# Reading the interface between a minibinder and a DUF4468 protein

The starting design is a 66-residue helical minibinder that lays its first two helices against a DUF4468 domain-containing protein from Larkinella. Every structure here is a model, and every effect on binding is a computational judgement of the predicted interface rather than a measurement.

Target sequence: MKSLLPLLGLLIALTSFAQDDENNRFPVDPDSKLITYSRVIPVAGATKEQLTGRIKYYFTHAFRERTLRYIESDAPSGLVSTKGVLWLDLGPGNLLAPYEEFLLPVSVWVKDGRYRYVISHIYALEHNSANDVPLETWVKRTASNRFKNRVEEVIQKFIADLNACMQNNKLDDF

Starting design: SPLERFARFLLEQAKEPGFSRRSARREIREILRQAGLPRLIDEALARFDRFAAADESGYFRRRADD

Backbone model:
Amino acid sequence: MKSLLPLLGLLIALTSFAQDDENNRFPVDPDSKLITYSRVIPVAGATKEQLTGRIKYYFTHAFRERTLRYIESDAPSGLVSTKGVLWLDLGPGNLLAPYEEFLLPVSVWVKDGRYRYVISHIYALEHNSANDVPLETWVKRTASNRFKNRVEEVIQKFIADLNACMQNNKLDDF
Amino acid sequence: SPLERFARFLLEQAKEPGFSRRSARREIREILRQAGLPRLIDEALARFDRFAAADESGYFRRRADD
């Protein structure tokens, strides 16, 4: 098993994701050069146990493609992680329009009263092989700003839903 | 619904080597209790059992294991 802690520490070099720059579609960690979404979120009054349950529950239903991509947890460190597939329809009415699937590795570190999420090492999946393409490479290859904006929108919605789940005890409202 | 997806995820996990419907039901209870949703446990288990019944071979095998 690769150690994720040292890598996560480097990736969390606190590249801000509160930037309002629409022209900077994807937040890039300047040290690793990887597209990385990371933030520490306080949840007043929530215990580590409660946040652990909330994130496990979210992971079980957050992804459209239910795969057996596992949910890993490590109680001492407070880590709960998964790899899920987000699905993106790129063509609004063209039956030949491609769709994209993105592998989204998500790590959440929980403590009493707060959590940190880290999403990095995102891949665009190829239907026919292990020729998965790092998101960074996919972005360079893709000329369409519409497609890039759509990918960013889907990832941001995933994050917003994750944060809503962690902040709200009414997890069945979706 | 989220609860439906949750129950279905745990049923699929129960089909993996080293897992069982019994362990999946236990995990359903624990996750919902931890998340602060104990009121949903009975409904989640009912949905789990309904999905398992739709999976004919798995359902009968689980009942024999109890």
């Amino acid at each position: 098993m690769k150690s994720l802690l040292p890598l996560l520490g480097l990736l969390i070099a606190l590249t801000s994701f509160a930037q309002d720059d629409e022209n900077n579609r994807f937040p890039v960690d300047p040290d690793s050069k990887l597209i990385t979404y990371s933030r520490v979120i306080p949840v007043a009054g929530a215990t580590k146990e409660q946040l652990t349950g909330r994130i496990k529950y979210y992971f079980t239903h957050a992804f459209r493609e239910r795969t057996l991509r596992y949910i890993e947890s490590d109680a001492p460190s407070g880590l709960v992680s998964t790899k899920g597939v987000l699905w993106l329809d790129l063509g609004p009415g063209n039956l030949l329009a491609p769709y994209e699937e993105f592998l989204l590795p998500v790590s959440v570190w929980v403590k009493d009263g707060r959590y940190r999420y880290v999403i990095s090492h995102i891949y665009a999946l190829e239907h026919n092989s292990a020729n998965d393409v790092p998101l960074e490479t996919w972005v360079k290859r893709t000329a369409s700003n519409r497609f890039k904006n759509r990918v960013e929108e889907v990832i941001q919605k995933f994050i917003a839903d994750l944060n809503a789940c962690m902040q709200n005890n009414k997890l069945d409202d979706f | 619904s989220p609860l439906e997806r949750f129950a279905r995820f745990l049923l699929e996990q129960a089909k993996e080597p080293g897992f069982s419907r019994r362990s999946a039901r236990r995990e359903i209870r624990e996750i919902l209790r931890q998340a602060g949703l104990p009121r949903l446990i009975d409904e989640a288990l009912a949905r789990f059992d309904r999905f398992a019944a739709a999976d004919e071979s798995g359902y009968f095998r689980r009942r024999a294991d109890d």

In the binder's helix 1, Pro2 and Arg5 meet target His61, Phe6 rests against target Tyr57 and Thr60, and Phe9 reaches target Thr60 and Ile71. In helix 2, Ile31 and Leu32 gather around target Tyr57, Arg33 and Gln34 meet target Glu49, and Ala35 faces target Gly53 and Arg54. Leu37, in the following loop, touches target Tyr57 and Leu171.

All substitutions are in the binder. Each variant is made from and compared with the parent, meaning the best design so far.

## Helices 1 and 2 on the target's helical face

Q: Is the variant with Arg8→Trp, Glu16→Pro, Ile31→Val and Ala35→Val predicted to weaken or strengthen association with the target?

A: It weakens it greatly, and no reliable bound arrangement emerges. In the parent, Arg8 lies near the like-charged target Arg66, Glu16 has no steady partner, and Ile31 and Ala35 press against the target's helix. Branched valine may crowd position 35, but the four effects cannot be separated.

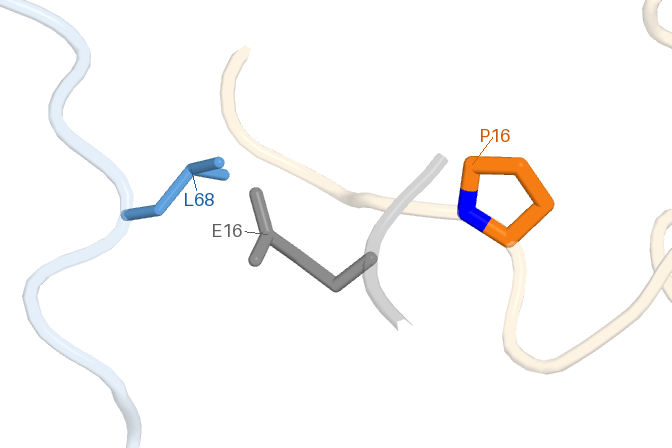
Glu16→Pro overlaid on the parent's pose near target Leu68, with the old side chain gray, the new one orange and target residues blue. Only one of the repeated predictions is pictured each time, with dashes for its possible hydrogen bonds; the text counts only contacts that most of the models share.

Q: What happens to predicted binding with Glu12→Asp?

A: It is roughly unchanged, so the parent stays. Glu12, in helix 1, has no steady partner, while the shorter aspartate forms a salt bridge with target Arg66. Such pairs may yield little when water competes for both charges.

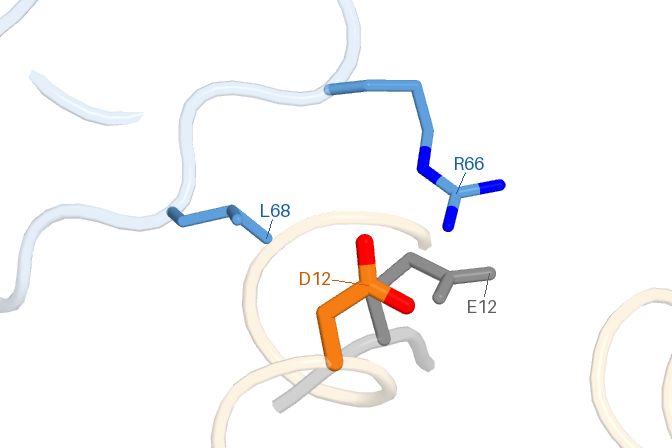
Glu12→Asp with target Arg66 and Leu68.

Q: True or false: combining Pro2→Ser, Leu3→Pro, Ile31→Tyr and Leu37→Phe changes predicted binding very little.

A: False; it deteriorates sharply, and the model cannot place the binder with confidence. Pro2 gives up its ring beside target His61 and Phe174, and proline at position 3 could disturb the helix start. The two aromatics may also be too bulky where Ile31 and Leu37 flank target Tyr57.

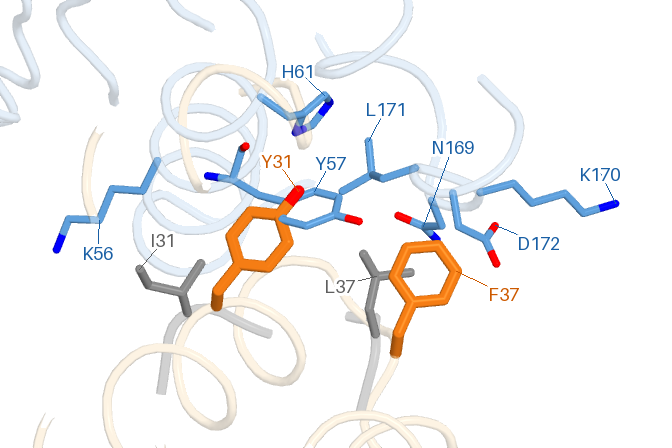
Leu37→Phe and Ile31→Tyr overlaid on the parent's pose, with target Lys56, Tyr57 and Leu171.

Q: Do Arg5→Met, Phe9→Leu, Gln13→Glu and Gln34→Phe make the modelled binder stickier?

A: No, far less sticky, with no dependable docking. Methionine cannot supply Arg5's hydrogen bond to the backbone of target His61, and leucine offers target Thr60 and Ile71 less surface than Phe9. Gln34 trades a polar group for a ring beside target Glu49, while Gln13 has no steady contact to lose. No single cause stands out.

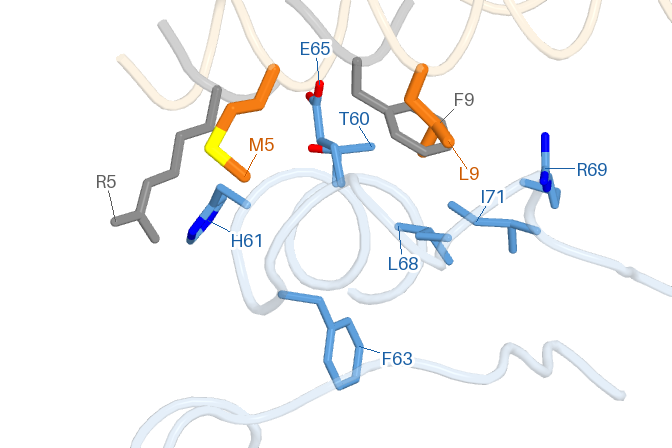
Arg5→Met and Phe9→Leu with target Thr60, His61 and Ile71.

Q: Is the prediction for Ala35→Ser better, worse or a tie?

A: Much worse; this lone substitution leaves the binding mode unresolved. Alanine's methyl group sits against target Gly53 and Arg54, and glycine lets a partner helix come very close. Serine's hydroxyl probably finds too little room or no hydrogen-bond partner there, and serine also favors helices less.

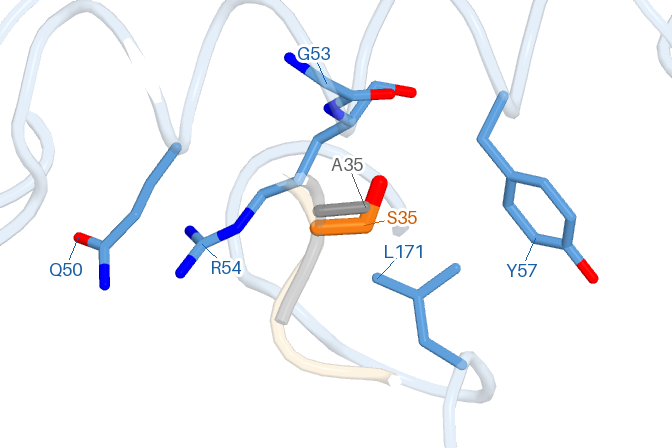
Ala35→Ser with target Gly53, Arg54 and Tyr57.

Q: In which direction does computed binding move with Phe6→Ser, Arg8→Trp, Ile31→Thr and Gln34→Thr?

A: Steeply downward, with no trustworthy complex. Phe6 and Ile31 cover target Tyr57 from separate helices, and smaller polar replacements would plausibly strip that cover away. Removing Arg8's charge near target Arg66 does not rescue the combination, and the effect of shortening Gln34 is unknown.

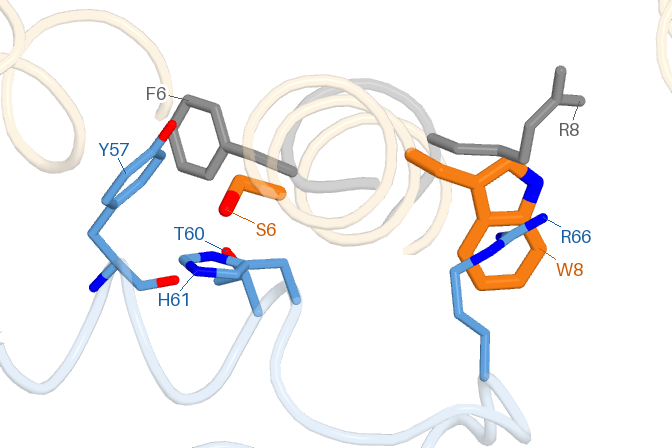
Phe6→Ser and Arg8→Trp overlaid on the parent's pose, with target Tyr57, Thr60 and Arg66.

## Around target Tyr57 and His61

Q: Is the variant with Leu3→Phe and Phe6→Tyr expected to weaken or strengthen association?

A: It weakens it severely, leaving the binder's position uncertain. Leu3 only grazes target Tyr57, whereas Phe6 lies against both that ring and target Thr60. A larger residue at position 3 or an added hydroxyl at position 6 could upset the fit.

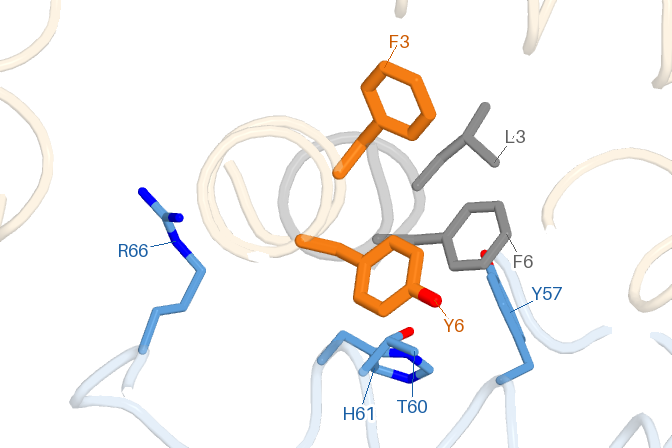
Phe6→Tyr and Leu3→Phe overlaid on the parent's pose, with target Tyr57, Thr60 and His61.

Q: What happens to predicted binding with Leu3→Asp alone?

A: It gets much weaker, and no convincing complex forms. Leucine's faint contact with target Tyr57 hardly explains so large a loss. Perhaps it supports the binder's own helix packing, or a charge is costly beside this hydrophobic patch.

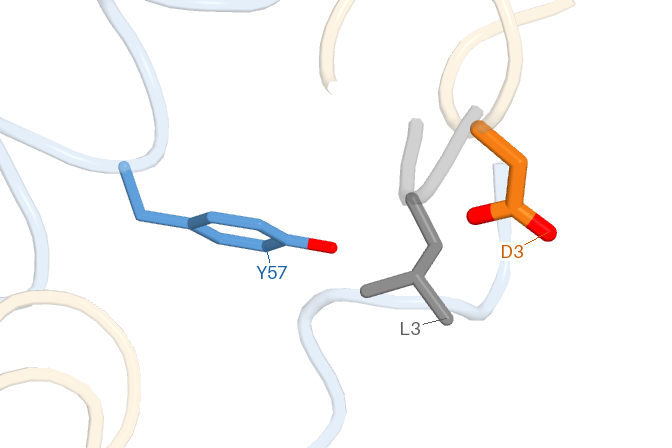
Leu3→Asp overlaid on the parent's pose, with target Tyr57.

Q: True or false: Arg5→Asn changes predicted binding very little.

A: False; it plainly deteriorates. Asparagine still touches target His61 but loses arginine's hydrogen bond to that residue's backbone. Length and positive charge go together here, and either might matter.

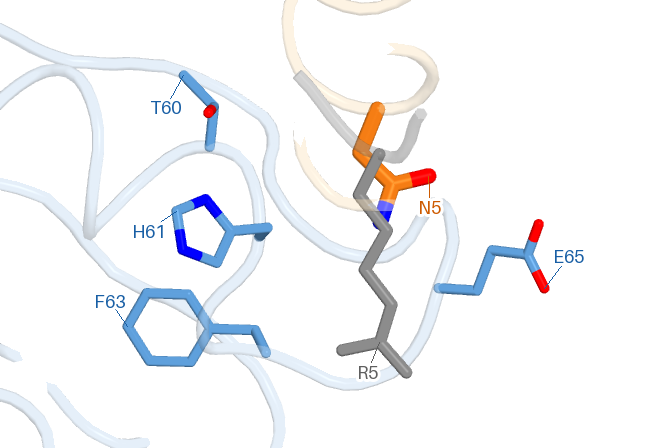
Arg5→Asn with target His61, Phe63 and Glu65.

Q: Do Pro2→Leu and Ala35→Met make the modelled binder stickier?

A: No, much less sticky, and it has no well-defined seat. Leucine replaces the proline that meets target His61 and Phe174, and methionine puts a long chain opposite target Gly53. Given the serine result, crowding at position 35 is a reasonable suspect, though unproven.

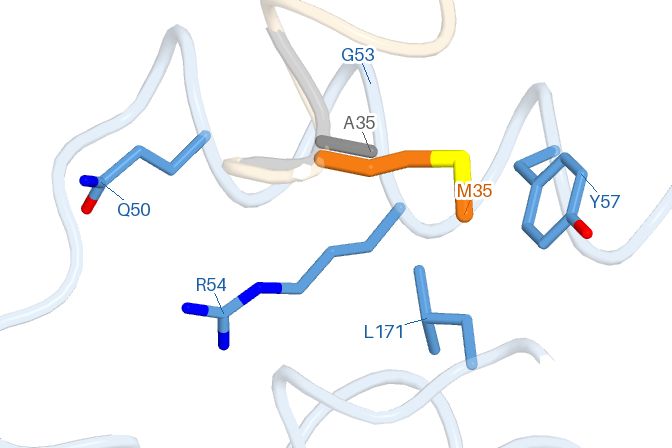
Ala35→Met overlaid on the parent's pose, with target Gly53, Arg54 and Tyr57.

## Helix 3 and the target's C-terminal tail

Q: Is the prediction for Leu40→Arg better, worse or a tie?

A: Better, and this variant becomes the parent. Leu40, in helix 3, just brushes target Tyr57. Arginine reaches the tail, hydrogen-bonding to the backbone of target Asp173 and lying against that residue and Phe174. A long, positive side chain probably suits this acidic stretch. Elsewhere, binder Glu12 gains a salt bridge with target Arg66.

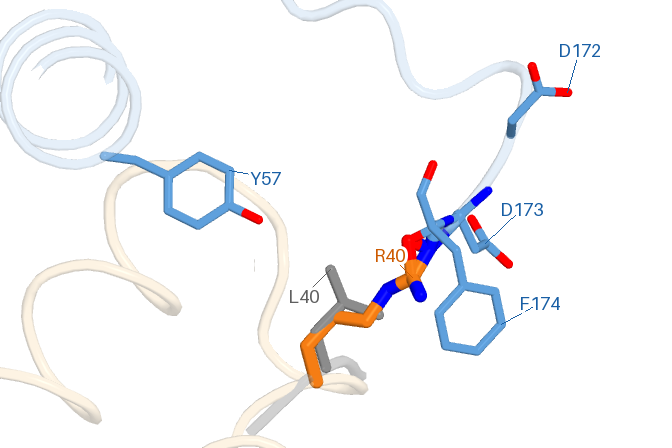
Leu40→Arg with target Tyr57, Asp172, Asp173 and Phe174.

Q: In which direction does computed binding move with Glu12→Ser, Ala35→His, Arg40→Lys and Glu43→Ile?

A: Far downward, with no credible placement. Serine cannot keep Glu12's salt bridge to target Arg66, lysine may not reproduce Arg40's hold on the tail, and Glu43 has no steady target partner. Histidine also enlarges the sensitive position 35, so this says little about lysine itself.

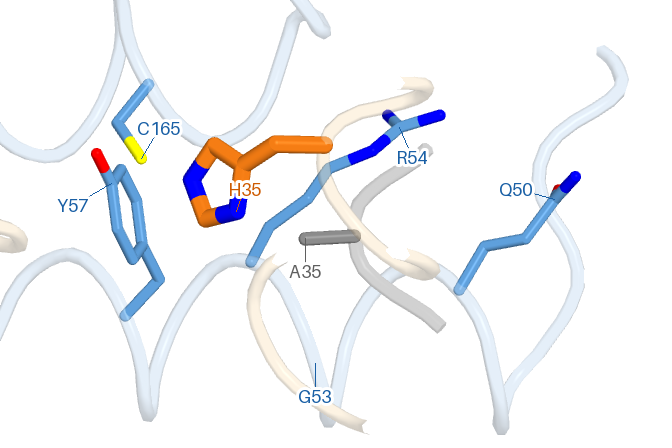
Ala35→His overlaid on the parent's pose, with target Gly53, Arg54 and Tyr57.

Q: Is the variant with Leu32→Met and Glu43→Met predicted to weaken or strengthen association?

A: It weakens it greatly, and the docking becomes unreliable. Leu32 leans on target Tyr57, and flexible, unbranched methionine may fill that space less well. Glu43 makes no steady target contact but could matter to the binder's fold.

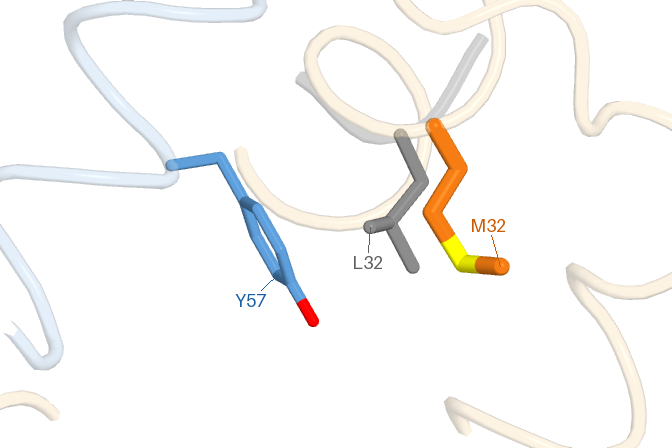
Leu32→Met overlaid on the parent's pose, with target Tyr57.

## Helices 1 and 2, from target Glu49 to Ile71

Q: What happens to predicted binding with Arg5→Lys and Ala7→Val?

A: It improves, and both substitutions are carried forward. Lysine stays against target His61 but loses arginine's hydrogen bonds to the backbone of target His61 and Phe63. Position 7 has no steady target contact before or after.

Elsewhere, binder Leu3 gains a backbone hydrogen bond to target Tyr57 and binder Gln13 bonds to the backbone of target Arg69, while the salt bridge from binder Glu12 disappears. Helix 1 may be settling differently, but neither substitution can take the credit alone.

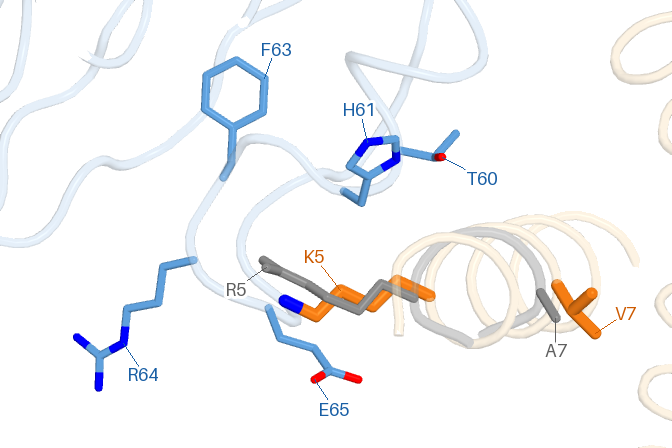
Arg5→Lys and Ala7→Val with target His61, Phe63 and Glu65.

Q: True or false: Gln34→Met with Leu37→Lys changes predicted binding very little.

A: False; it deteriorates badly, and no clear binding mode remains. Gln34 lies by target Glu49 and Gly53, and Leu37 touches target Tyr57 and Leu171. Lysine may pay heavily for bringing a charge between those hydrophobic residues, though methionine could contribute too.

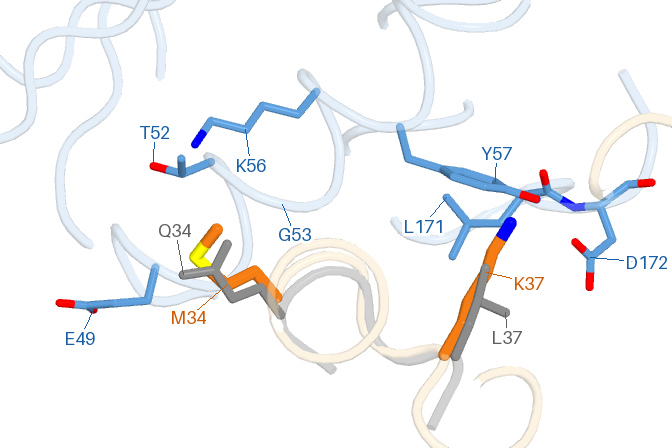
Leu37→Lys and Gln34→Met overlaid on the parent's pose, with target Glu49, Tyr57 and Leu171.

Q: Do Phe6→Leu and Phe9→Ser make the modelled binder stickier?

A: No, far less sticky. Leu6 keeps the contacts with target Tyr57 and Thr60. Phe9, however, spans target Thr60, Leu68, Tyr70 and Ile71, and serine retains only Thr60. That lost hydrophobic surface is the likelier cause, although it is not isolated.

The hydrogen bonds from binder Leu3 and Gln13 also vanish, and binder Glu30 nears the like-charged target Glu49. New salt bridges from binder Arg8 to target Glu65 and from binder Glu27 to target Lys56 do not compensate.

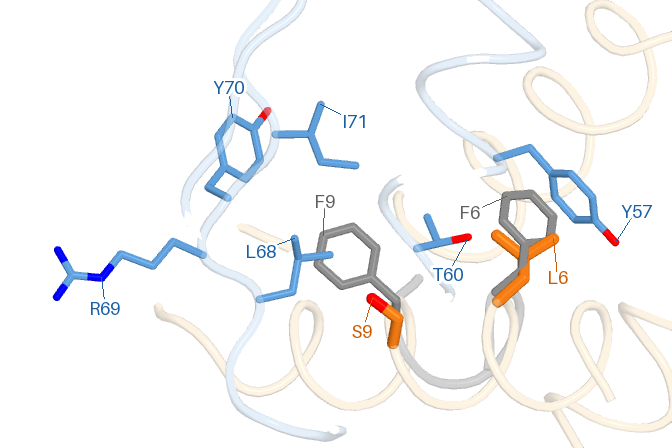
Phe9→Ser and Phe6→Leu with target Tyr57, Thr60, Leu68, Tyr70 and Ile71.

Q: Is the prediction for Lys5→Arg, Ile31→Val, Gln34→Asn and Ala64→Gly better, worse or a tie?

A: Better, and all four enter the parent. Arg5 regains hydrogen bonds to the backbone of target His61 and Phe63 and also touches target Glu65. Val31 keeps target Lys56 and Tyr57 and adds Gly53, while Asn34 retains only target Glu49. Position 64 remains without a steady contact, and binder Glu27 gains a salt bridge with target Lys56.

Shorter side chains may let helix 2 sit closer, but the gain belongs to the set. Valine at position 31, earlier part of a much weaker variant, is evidently tolerated here.

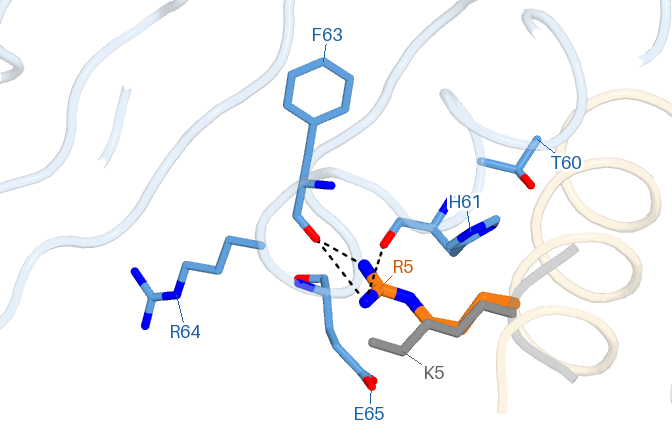
Lys5→Arg with target His61, Phe63 and Glu65.

Q: In which direction does computed binding move with Arg5→Gln and Glu27→Asp?

A: Sharply downward, so the parent stays. Glutamine touches target His61 but loses the backbone hydrogen bonds and the contact with target Glu65. Aspartate seems too short to keep Glu27's salt bridge with target Lys56, and binder Gln13 loses its bond to target Arg69. Either substitution, or both, could be responsible.

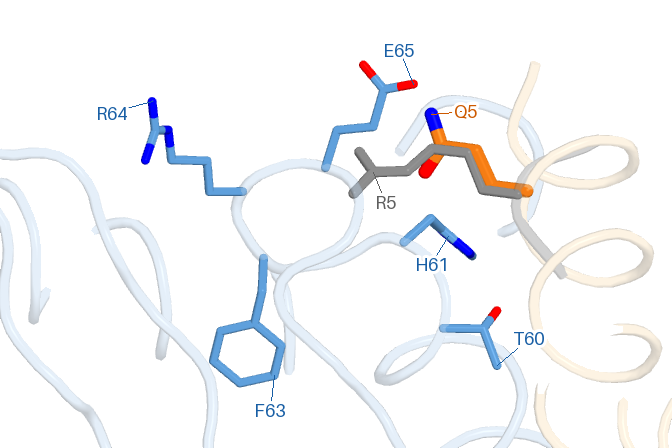
Arg5→Gln with target His61, Phe63 and Glu65.

## What the target asks of a binder

The best design carries Ala7→Val, Ile31→Val, Gln34→Asn, Leu40→Arg and Ala64→Gly. Its interface is confidently modelled, and its predicted binding is far better than the starting design's.

Final design: SPLERFVRFLLEQAKEPGFSRRSARREIREVLRNAGLPRRIDEALARFDRFAAADESGYFRRRGDD

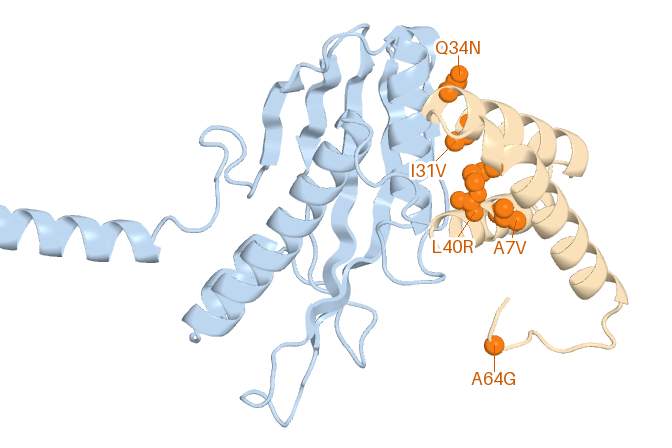
The final complex, with the target pale blue, the binder pale orange and side chains that differ from the start as orange spheres.

The predictions favor hydrophobic cover for target Tyr57, supplied by binder Pro2, Phe6, Val31, Leu32 and Leu37, with Leu3 retained alongside. They also favor a large hydrophobic residue, here Phe9, against target Thr60, Leu68, Tyr70 and Ile71, and alanine at binder position 35, by target Gly53 and Arg54.

Around that center, they favor long polar side chains. Binder position 5 does best with arginine or lysine beside target His61. Binder Arg40 reaches the acidic tail, pairing with target Asp172 in the final model, and is the only substitution shown to improve the prediction by itself. Binder Glu27 pairs with target Lys56 and Gln13 bonds to the backbone of target Arg69, though neither is tested alone.

The clearest things to avoid are serine at binder position 35, aspartate at 3 and asparagine at 5. Combined substitutions also argue against bulk at 35, small polar replacements for the phenylalanines, and added charge or larger rings around target Tyr57. An extra salt bridge at the edge is not, on its own, enough to raise predicted binding.